Side-chain recognition between a nanobody and Galdieria acylphosphatase

The surface of Galdieria acylphosphatase covered by this nanobody comprised the glutamate-rich end of a helix, the loop following it, a loop and strand near the C-terminus, and a small nonpolar patch from earlier in the chain. The structures and effects described here were all computed, each effect resting on a prediction's assessment of the interface, and none was measured.

Target sequence: MAGFILSSGLGSGSCGRLVLATGATVMCRSKPIAAVALKIFGRVQGVCYRASAAEKAEELNLVGWVRNNRDGTVEAEAQGTCDNLKLFVEWCKQGPDIAKVTKVEEQWKDIDTLDYSSFRVERTV

Starting nanobody: QVQLQESGGGLVQPGGSLRLSCAASGSVSGIRYMGWYRQPPGKQREWVATINSYGQTLYADSVKGRFAISRDNAKNTVYLQMNDLKPEDTAVYYCNASTRTEESWGQGTQVTVSS

The two are predicted to dock like this:
């Protein structure tokens, strides 16, 4: 119940806003944890994006996975507190220094439980 | 390889408390997350709590305010303090440890909450 719950409960007010732009409802309203699916466009492969994303996810106590797609994009799912997911998504829009991110697509959902035990780098598909 | 040894399970009355321990040994320097999961009778395994290498914690809604996960880095041990136990907390509790590439599970410890 320590800092995560208090931070999520106290700081999650901004997560409760409705967002219409994506066709999906902002997930940071009533539940302490959420999931976000990401598709990341640009010069994002061959630049240590996946390894850097996994490091950032652990720093934010997020679980999930990241992988390269054969179409040149990076795809990820992350799960954890809404506030930390927002920080992760902002990091993903920048990536590591040598990456050039041009677009990040986001799909959010509320979840009741974590579906993963860690944040993993997955094989290219 | 990481080996995990759980202890501290048992039979307890509703409203009681237990503390589970999970000692990690072997290749422990790569561990990034540790956590507790449980499998109630006849149900699938469900997540309970997670702690990462930075000491940040996260809990399932069903246990918030009653359970606390913590760790002792010197002993490579993670704990689950379970307070205000209820019959629905009855389950086999499993410890998990994950690196970036691998995960390990303990064999589980039975917790039974019965009046």
């Amino acid at each position: 119940m320590a800092g995560f719950i208090l931070s999520s409960g106290l700081g999650s007010g901004s997560c409760g806003r409705l967002v219409l732009a994506t066709g999906a409802t902002v997930m940071c309203r009533s539940k302490p944890i959420a999931a976000v699916a990401l598709k990341i466009f640009g010069r994002v492969q061959g630049v240590c994006y996946r390894a850097s994303a996994a490091e950032k996810a652990e720093e934010l106590n997020l679980v999930g996975w990241v992988r390269n797609n054969r179409d040149g994009t990076v795809e990820a799912e992350a799960q954890g507190t809404c506030d930390n997911l927002k920080l992760f998504v902002e990091w993903c829009k920048q990536g590591p220094d040598i990456a050039k991110v041009t677009k990040v697509e986001e799909q959010w959902k509320d979840i009741d439980t974590l579906d993963y035990s860690s944040f993993r780098v997955e094989r290219t598909v | 390889q990481v080996q995990l040894q759980e202890s501290g399970g048992g039979l307890v009355q509703p409203g009681g408390s237990l503390r589970l321990s999970c000692a990690a040994s072997g290749s422990v320097s790569g561990i990034r997350y540790m956590g507790w999961y449980r499998q109630p009778p006849g149900k699938q395994r469900e997540w309970v709590a997670t702690i990462n290498s930075y000491g940040q914690t996260l809990y399932a809604d069903s246990v918030k305010g009653r359970f606390a996960i913590s760790r002792d880095n010197a002993k490579n041990t993670v704990y689950l303090q379970m307070n205000d136990l209820k019959p629905e907390d009855t389950a086999v509790y499993y410890c998990n440890a994950s690196t970036r590439t691998e995960e390990s599970w303990g064999q589980g410890t039975q917790v039974t909450v019965s009046s």

Residues are numbered sequentially along each chain, without an antibody numbering scheme. In the starting model, the binder's CDR1 and CDR2 met the target's helix and the loop from N61 to V63, while CDR3 reached target E55, S117 and R120. The binder's framework lay against target P32, I33, T113 and L114. All replacements were made in the binder, and each variant was compared with the parent sequence, meaning the best design up to that point.

Y54F, in CDR2, was predicted to be harmful. Phenylalanine lay against target E58 and E59 as tyrosine had, but the binder shifted, so that its Y33 lost packing with target L62 and V63, and its N52 with target N61. The hydroxyl may have helped position the ring beside the acidic helix, although it had no identified hydrogen bond.

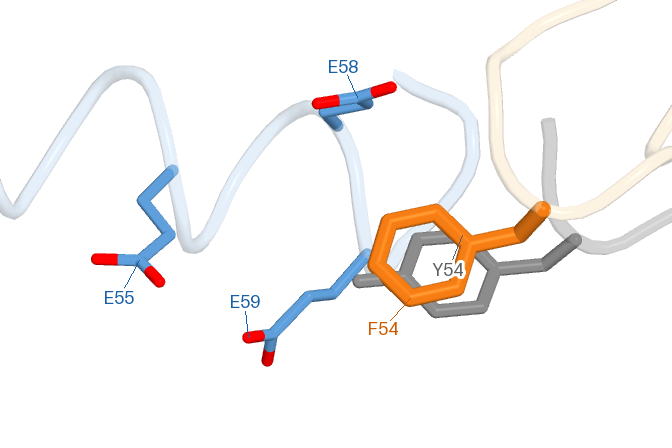
Y54F beside target E55, E58 and E59, with the old side chain gray, the new one orange and target residues blue. Throughout, dashed lines are the polar contacts of just the one model drawn; only those that persist from model to model count as bonds in the text.

For S53T+L58T+S98I+E102A, predicted binding was far weaker, and no reliable arrangement of the complex emerged. In the parent sequence, S53 had hydrogen-bonded to target E58, L58 had rested on target I33 and L114, and S98 had hydrogen-bonded to target S117; E102 had no persistent partner. The loss could not be assigned to any one replacement.

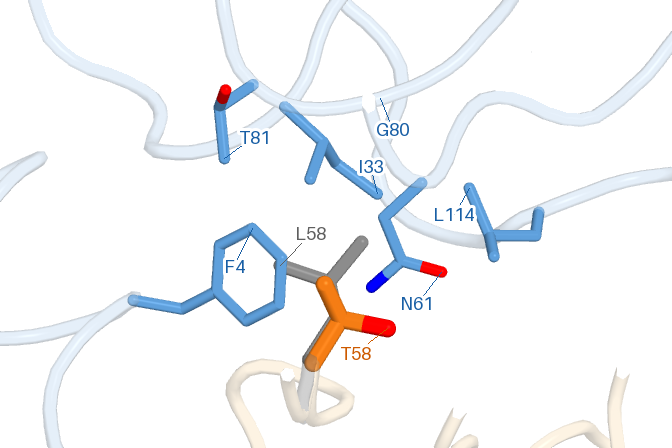
L58T, overlaid on the parent pose, near target I33, N61 and L114.

Y33D, in CDR1, was predicted to impair binding severely, leaving the binder's placement uncertain. The tyrosine had lain against target E58, L62, V63 and S118 and hydrogen-bonded to the L62 backbone. Aspartate was probably too short to fill this space, and it would also bring a negative charge close to target E58.

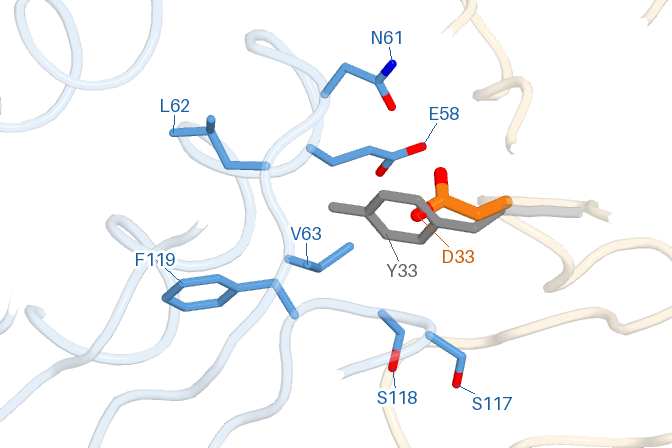
Y33D, overlaid on the parent pose, among target E58, L62, V63 and S118.

L58G brought a large predicted loss, with no dependable model of the complex. This CDR2 leucine had covered target I33 and L114, a typical hydrophobic pairing of branched aliphatic groups. Glycine, having no side chain, would leave that patch uncovered.

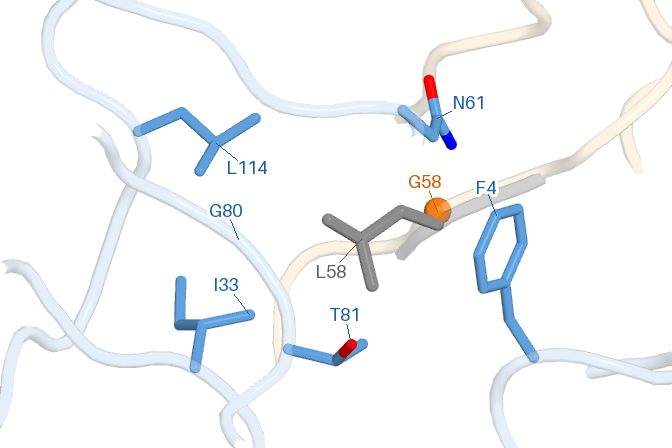
L58G, overlaid on the parent pose, near target I33 and L114.

R32P+L58E+S98K+T101I was predicted to be very harmful, and its binding geometry was unresolved. R32 in CDR1 had formed salt bridges with target E55 and E58, which proline could not do. The variant also put charges where L58 had met the nonpolar patch and S98 had met target S117, while T101 had only grazed target R120. Several of these changes could have contributed.

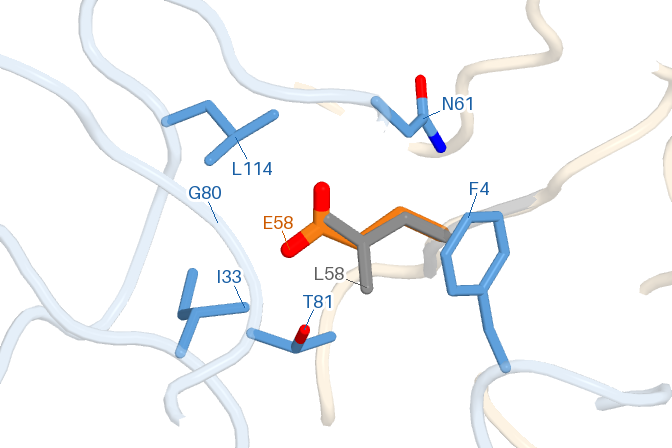
L58E, overlaid on the parent pose, near target I33, N61 and L114.

With S98N, in CDR3, predicted binding was much weaker, and the binder could not be placed with confidence. Serine had hydrogen-bonded to target S117. Asparagine can also form hydrogen bonds, so its greater bulk or different geometry was a likelier problem than any lack of polarity.

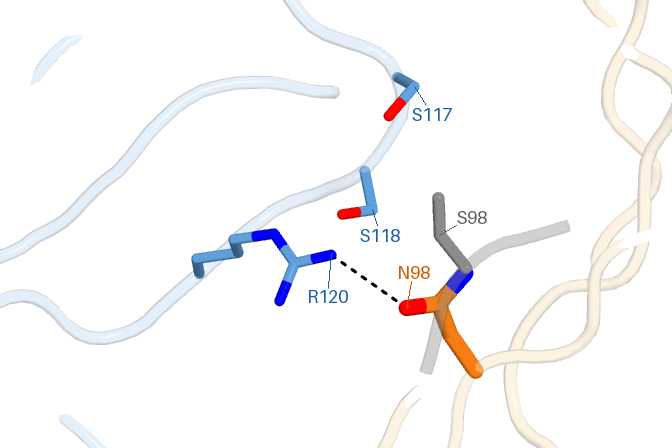
S98N near target S117, S118 and R120.

N52S likewise produced a large predicted loss and no trustworthy pose. The CDR2 asparagine had hydrogen-bonded to the backbone of target E58 and leaned on target N61. The shorter serine may have been unable to span both contacts.

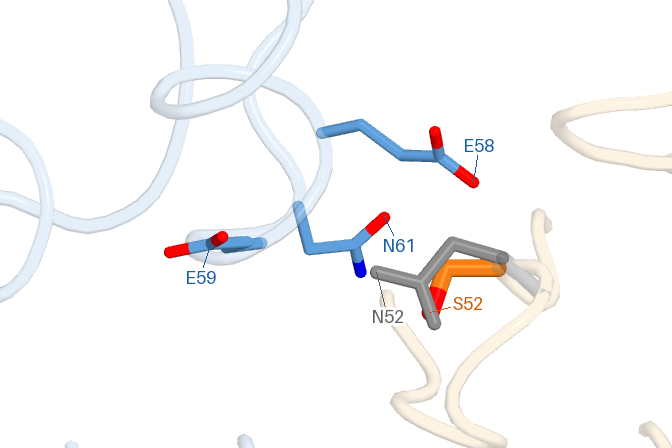
N52S, overlaid on the parent pose, near target E58, E59 and N61.

Y33S+N52G+Y54Q+L58Y was predicted to impair binding greatly, and the model did not settle on a convincing complex. The variant removed the rings that had met the target's helix and adjoining loop, deleted the amide that had reached the target E58 backbone, and put a larger residue over target I33 and L114. These effects could not be separated.

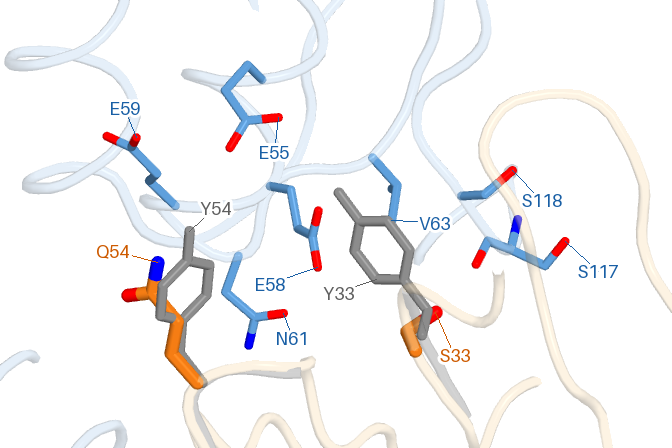
Y33S and Y54Q, overlaid on the parent pose, near target E58, E59, V63 and S118.

R32L alone made predicted binding far weaker, with the pose left in doubt. Arginine had both lain along target E58 and paired with the charges of target E55 and E58. Leucine could offer packing but no positive charge, which suggested that charge complementarity mattered at this helix.

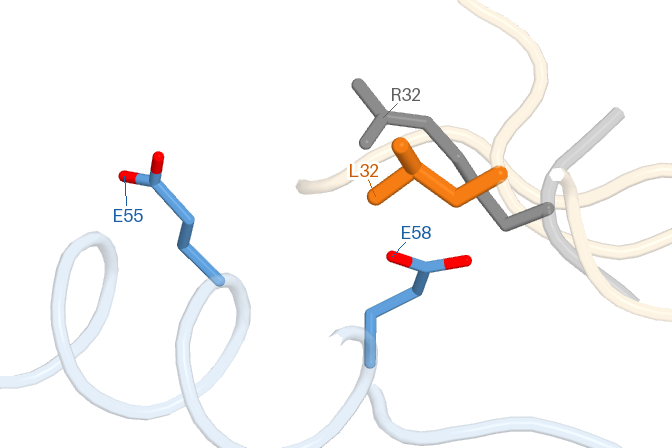
R32L beside target E55 and E58.

Q56E+E102Y gave a predicted loss. At CDR2 position 56, glutamate kept glutamine's packing and backbone hydrogen bond with target N61, while CDR3 position 102 still had no lasting contact. Binder S98 even gained a hydrogen bond to the target S117 backbone. The contacts did not explain the outcome, although added negative charge near the acidic helix was one possible cause.

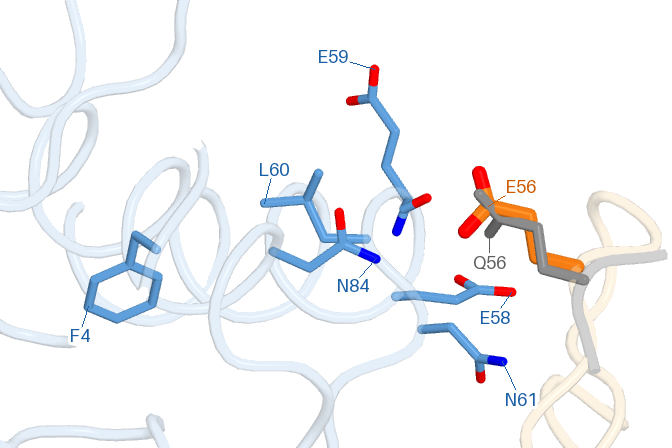
Q56E near target E58, E59 and N61.

L58D was predicted to be highly harmful and yielded no credible bound arrangement. Aspartate against target I33 and L114 would exchange leucine's hydrophobic contact for a carboxylate that is costly to strip of water. Together with the glycine result, this pointed to a need for nonpolar bulk.

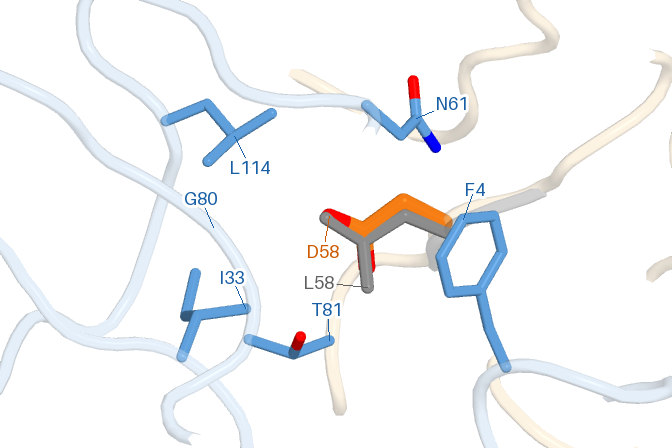
L58D, overlaid on the parent pose, near target I33 and L114.

Y33F brought a large predicted gain and became the parent sequence. The ring gave up its contacts with target L62, including the hydrogen bond, but stayed against target E58, V63 and S118 and now touched N61. Binder S53 lost its hydrogen bond to target E58. Meanwhile CDR3 engaged more closely: S98 packed against target S117, the T99 backbone hydrogen-bonded to target S118, and R100 lay along target E58. Removing the hydroxyl apparently let the ring and the neighboring loop seat better.

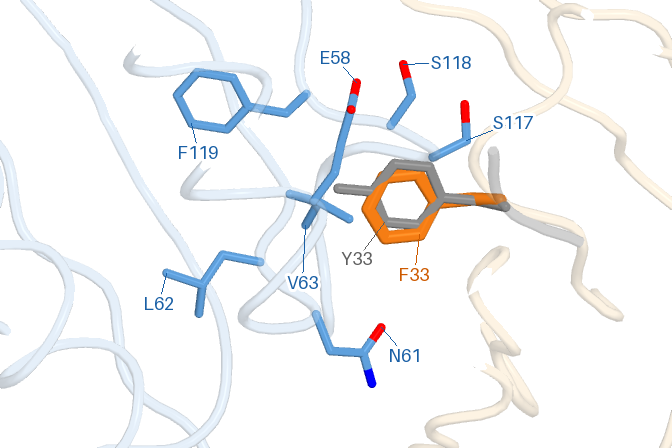
Y33F among target E58, N61, L62, V63 and S118.

For F33Y+N52H+Y54E+N96Q, predicted binding was far weaker and the pose unreliable. Besides restoring the hydroxyl at position 33, the variant put a ring where N52 had hydrogen-bonded to target E58 and N61, and an acid where Y54 had met target E58 and E59. N96 in CDR3 had merely brushed target S117. Crowding and charge repulsion were both plausible, but neither was isolated.

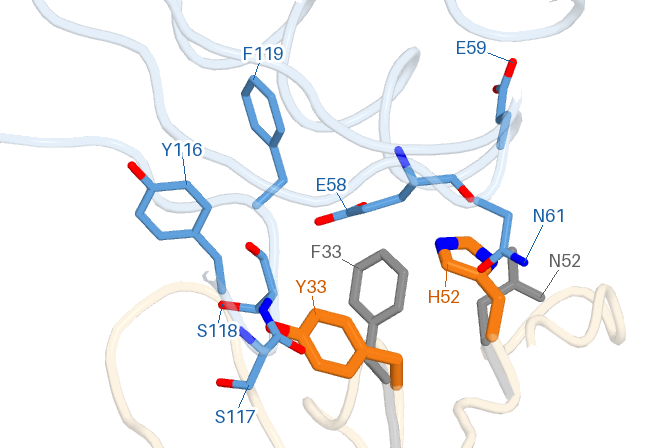
F33Y and N52H, overlaid on the parent pose, near target E58, N61 and S118.

N96L was predicted to impair binding sharply. Leucine packed against target S117, which asparagine had scarcely reached, while binder S98 lost its packing with that same serine. A branched nonpolar group may have suited this polar spot poorly and displaced a more useful contact.

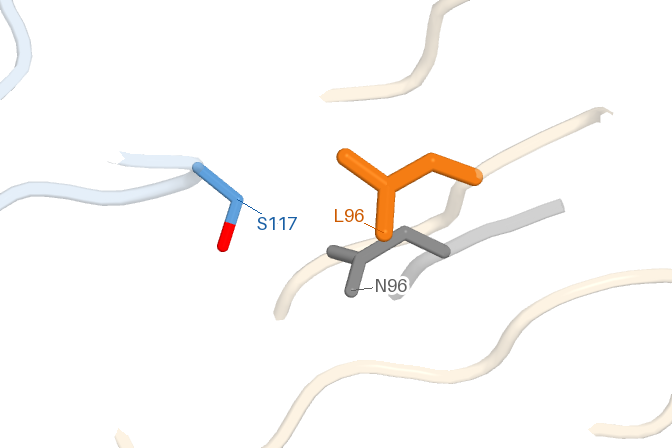
N96L beside target S117.

G30S+T99S was predicted to be helpful, and both replacements were carried forward. Position 30 in CDR1 had no stable target contact before or after, and serine at CDR3 position 99 kept threonine's backbone hydrogen bond to target S118. The contacts offered no explanation, and neither replacement could be credited alone.

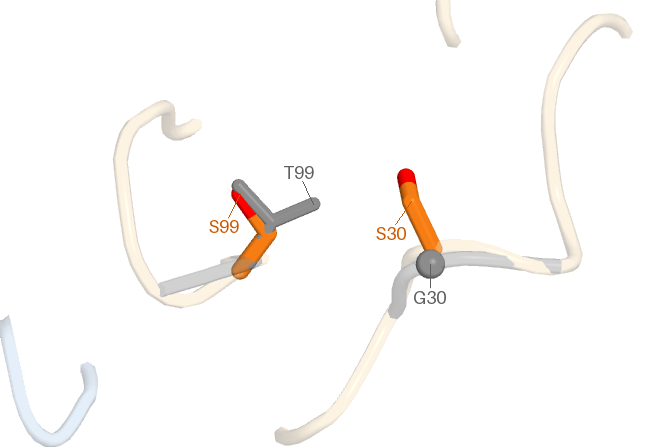
T99S and G30S, with no target residue close enough to be drawn.

R100M weakened predicted binding. By this stage the CDR3 arginine lay against target A54, E58 and V121, with a salt bridge to E58 and a main-chain hydrogen bond to V121. Methionine touched only target A54 and E55. Binder S53 and T57 gained hydrogen bonds to target E58 and N61, respectively, while binder N52 lost packing with N61. The new bonds apparently did not make up for arginine's charge and reach.

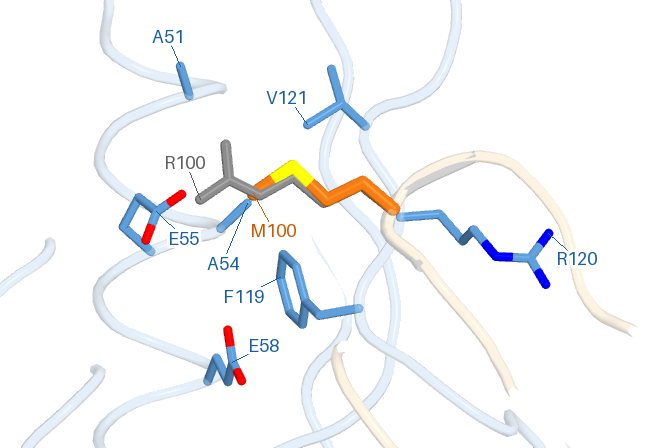
R100M near target A54, E55, E58 and V121.

The reversion F33Y gave a predicted loss. Tyrosine recovered its hydrogen bond to the target L62 backbone, and binder S53 its bond to target E58. However, the ring lost contact with target N61, and binder R100 no longer packed along target E58. This supported the inference that close packing was worth more here than the extra hydrogen bonds.

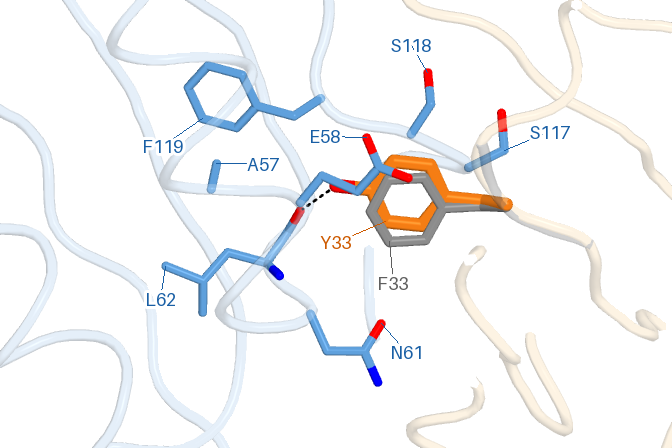
F33Y, with the parent overlaid on the new pose, near target E58, N61, L62 and S118.

Q56S+S98A was predicted to be harmless, leaving binding about the same, and was not adopted. Serine at position 56 kept glutamine's contact with target N61 and added a backbone hydrogen bond to it. Alanine at position 98 lost the hydrogen bond to target S117 but still fitted against S117 and S118. Considered alongside S98N, this suggested that small size mattered more than the hydroxyl, although the two replacements could have offset each other.

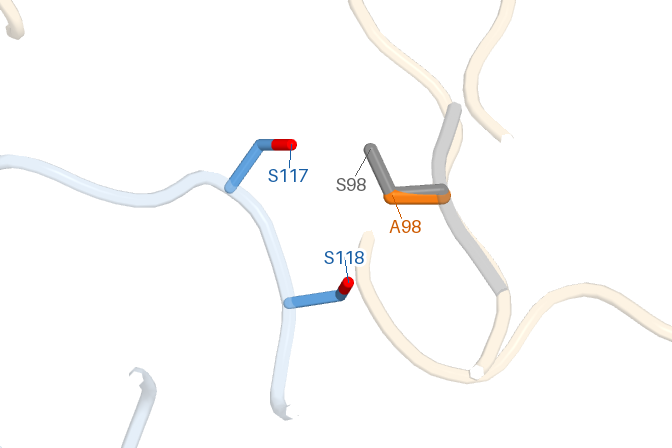
S98A beside target S117 and S118.

S53I+Q56S+S98A+T101Y was predicted to improve binding, and the whole set was retained. S56 and A98 behaved as in the preceding variant, and position 53 had no consistent target contact as either serine or isoleucine. In CDR3, Y101 traded threonine's backbone hydrogen bond to target R120 for packing against target V121, while binder Y54 lost contact with target E58. Since Q56S+S98A had been neutral, the gain probably involved S53I, T101Y or both. The ring against valine was an attractive explanation, but it was not tested alone.

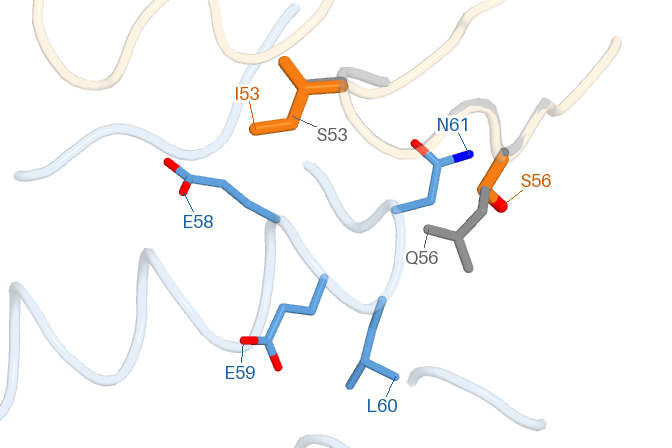
Q56S and S53I near target E58, E59 and N61.

This variant, G30S+Y33F+S53I+Q56S+S98A+T99S+T101Y relative to the start, was the best overall. Its interface was modelled with confidence, and its predicted binding was far stronger than that of the starting nanobody.

Final nanobody: QVQLQESGGGLVQPGGSLRLSCAASGSVSSIRFMGWYRQPPGKQREWVATINIYGSTLYADSVKGRFAISRDNAKNTVYLQMNDLKPEDTAVYYCNAASRYEESWGQGTQVTVSS

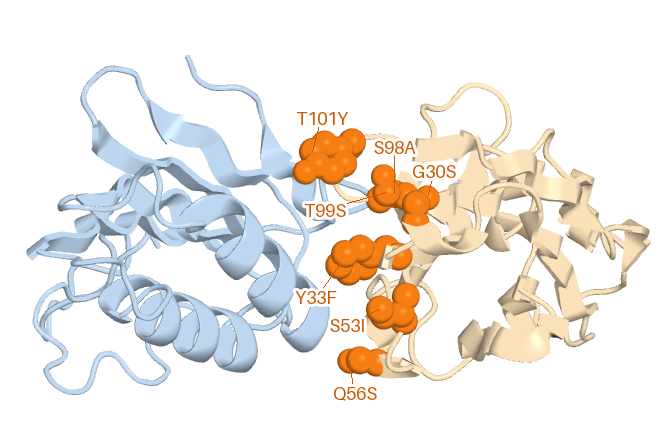
The final complex, with the target pale blue, the binder pale orange and side chains that differ from the start as orange spheres.

Against this target, the predictions favored arginines at binder positions 32 and 100, facing the acidic helix around target E58. They favored phenylalanine at 33, between that helix and target V63 and S118, and leucine at 58, over target I33 and L114. Asparagine at 52 and tyrosine at 54 suited the end of the helix. Near target S117, the preference was for asparagine at 96 and a small residue at 98, while tyrosine at 101 was a less certain asset. Binder W47, D61 and E103 also contacted the target but were never varied. The changes to avoid were neutralizing either arginine, putting an acid at 33 or 58, stripping the side chain from 58, shortening 52 and enlarging 98. An added hydrogen bond did not ensure a predicted gain when it came at the expense of packing.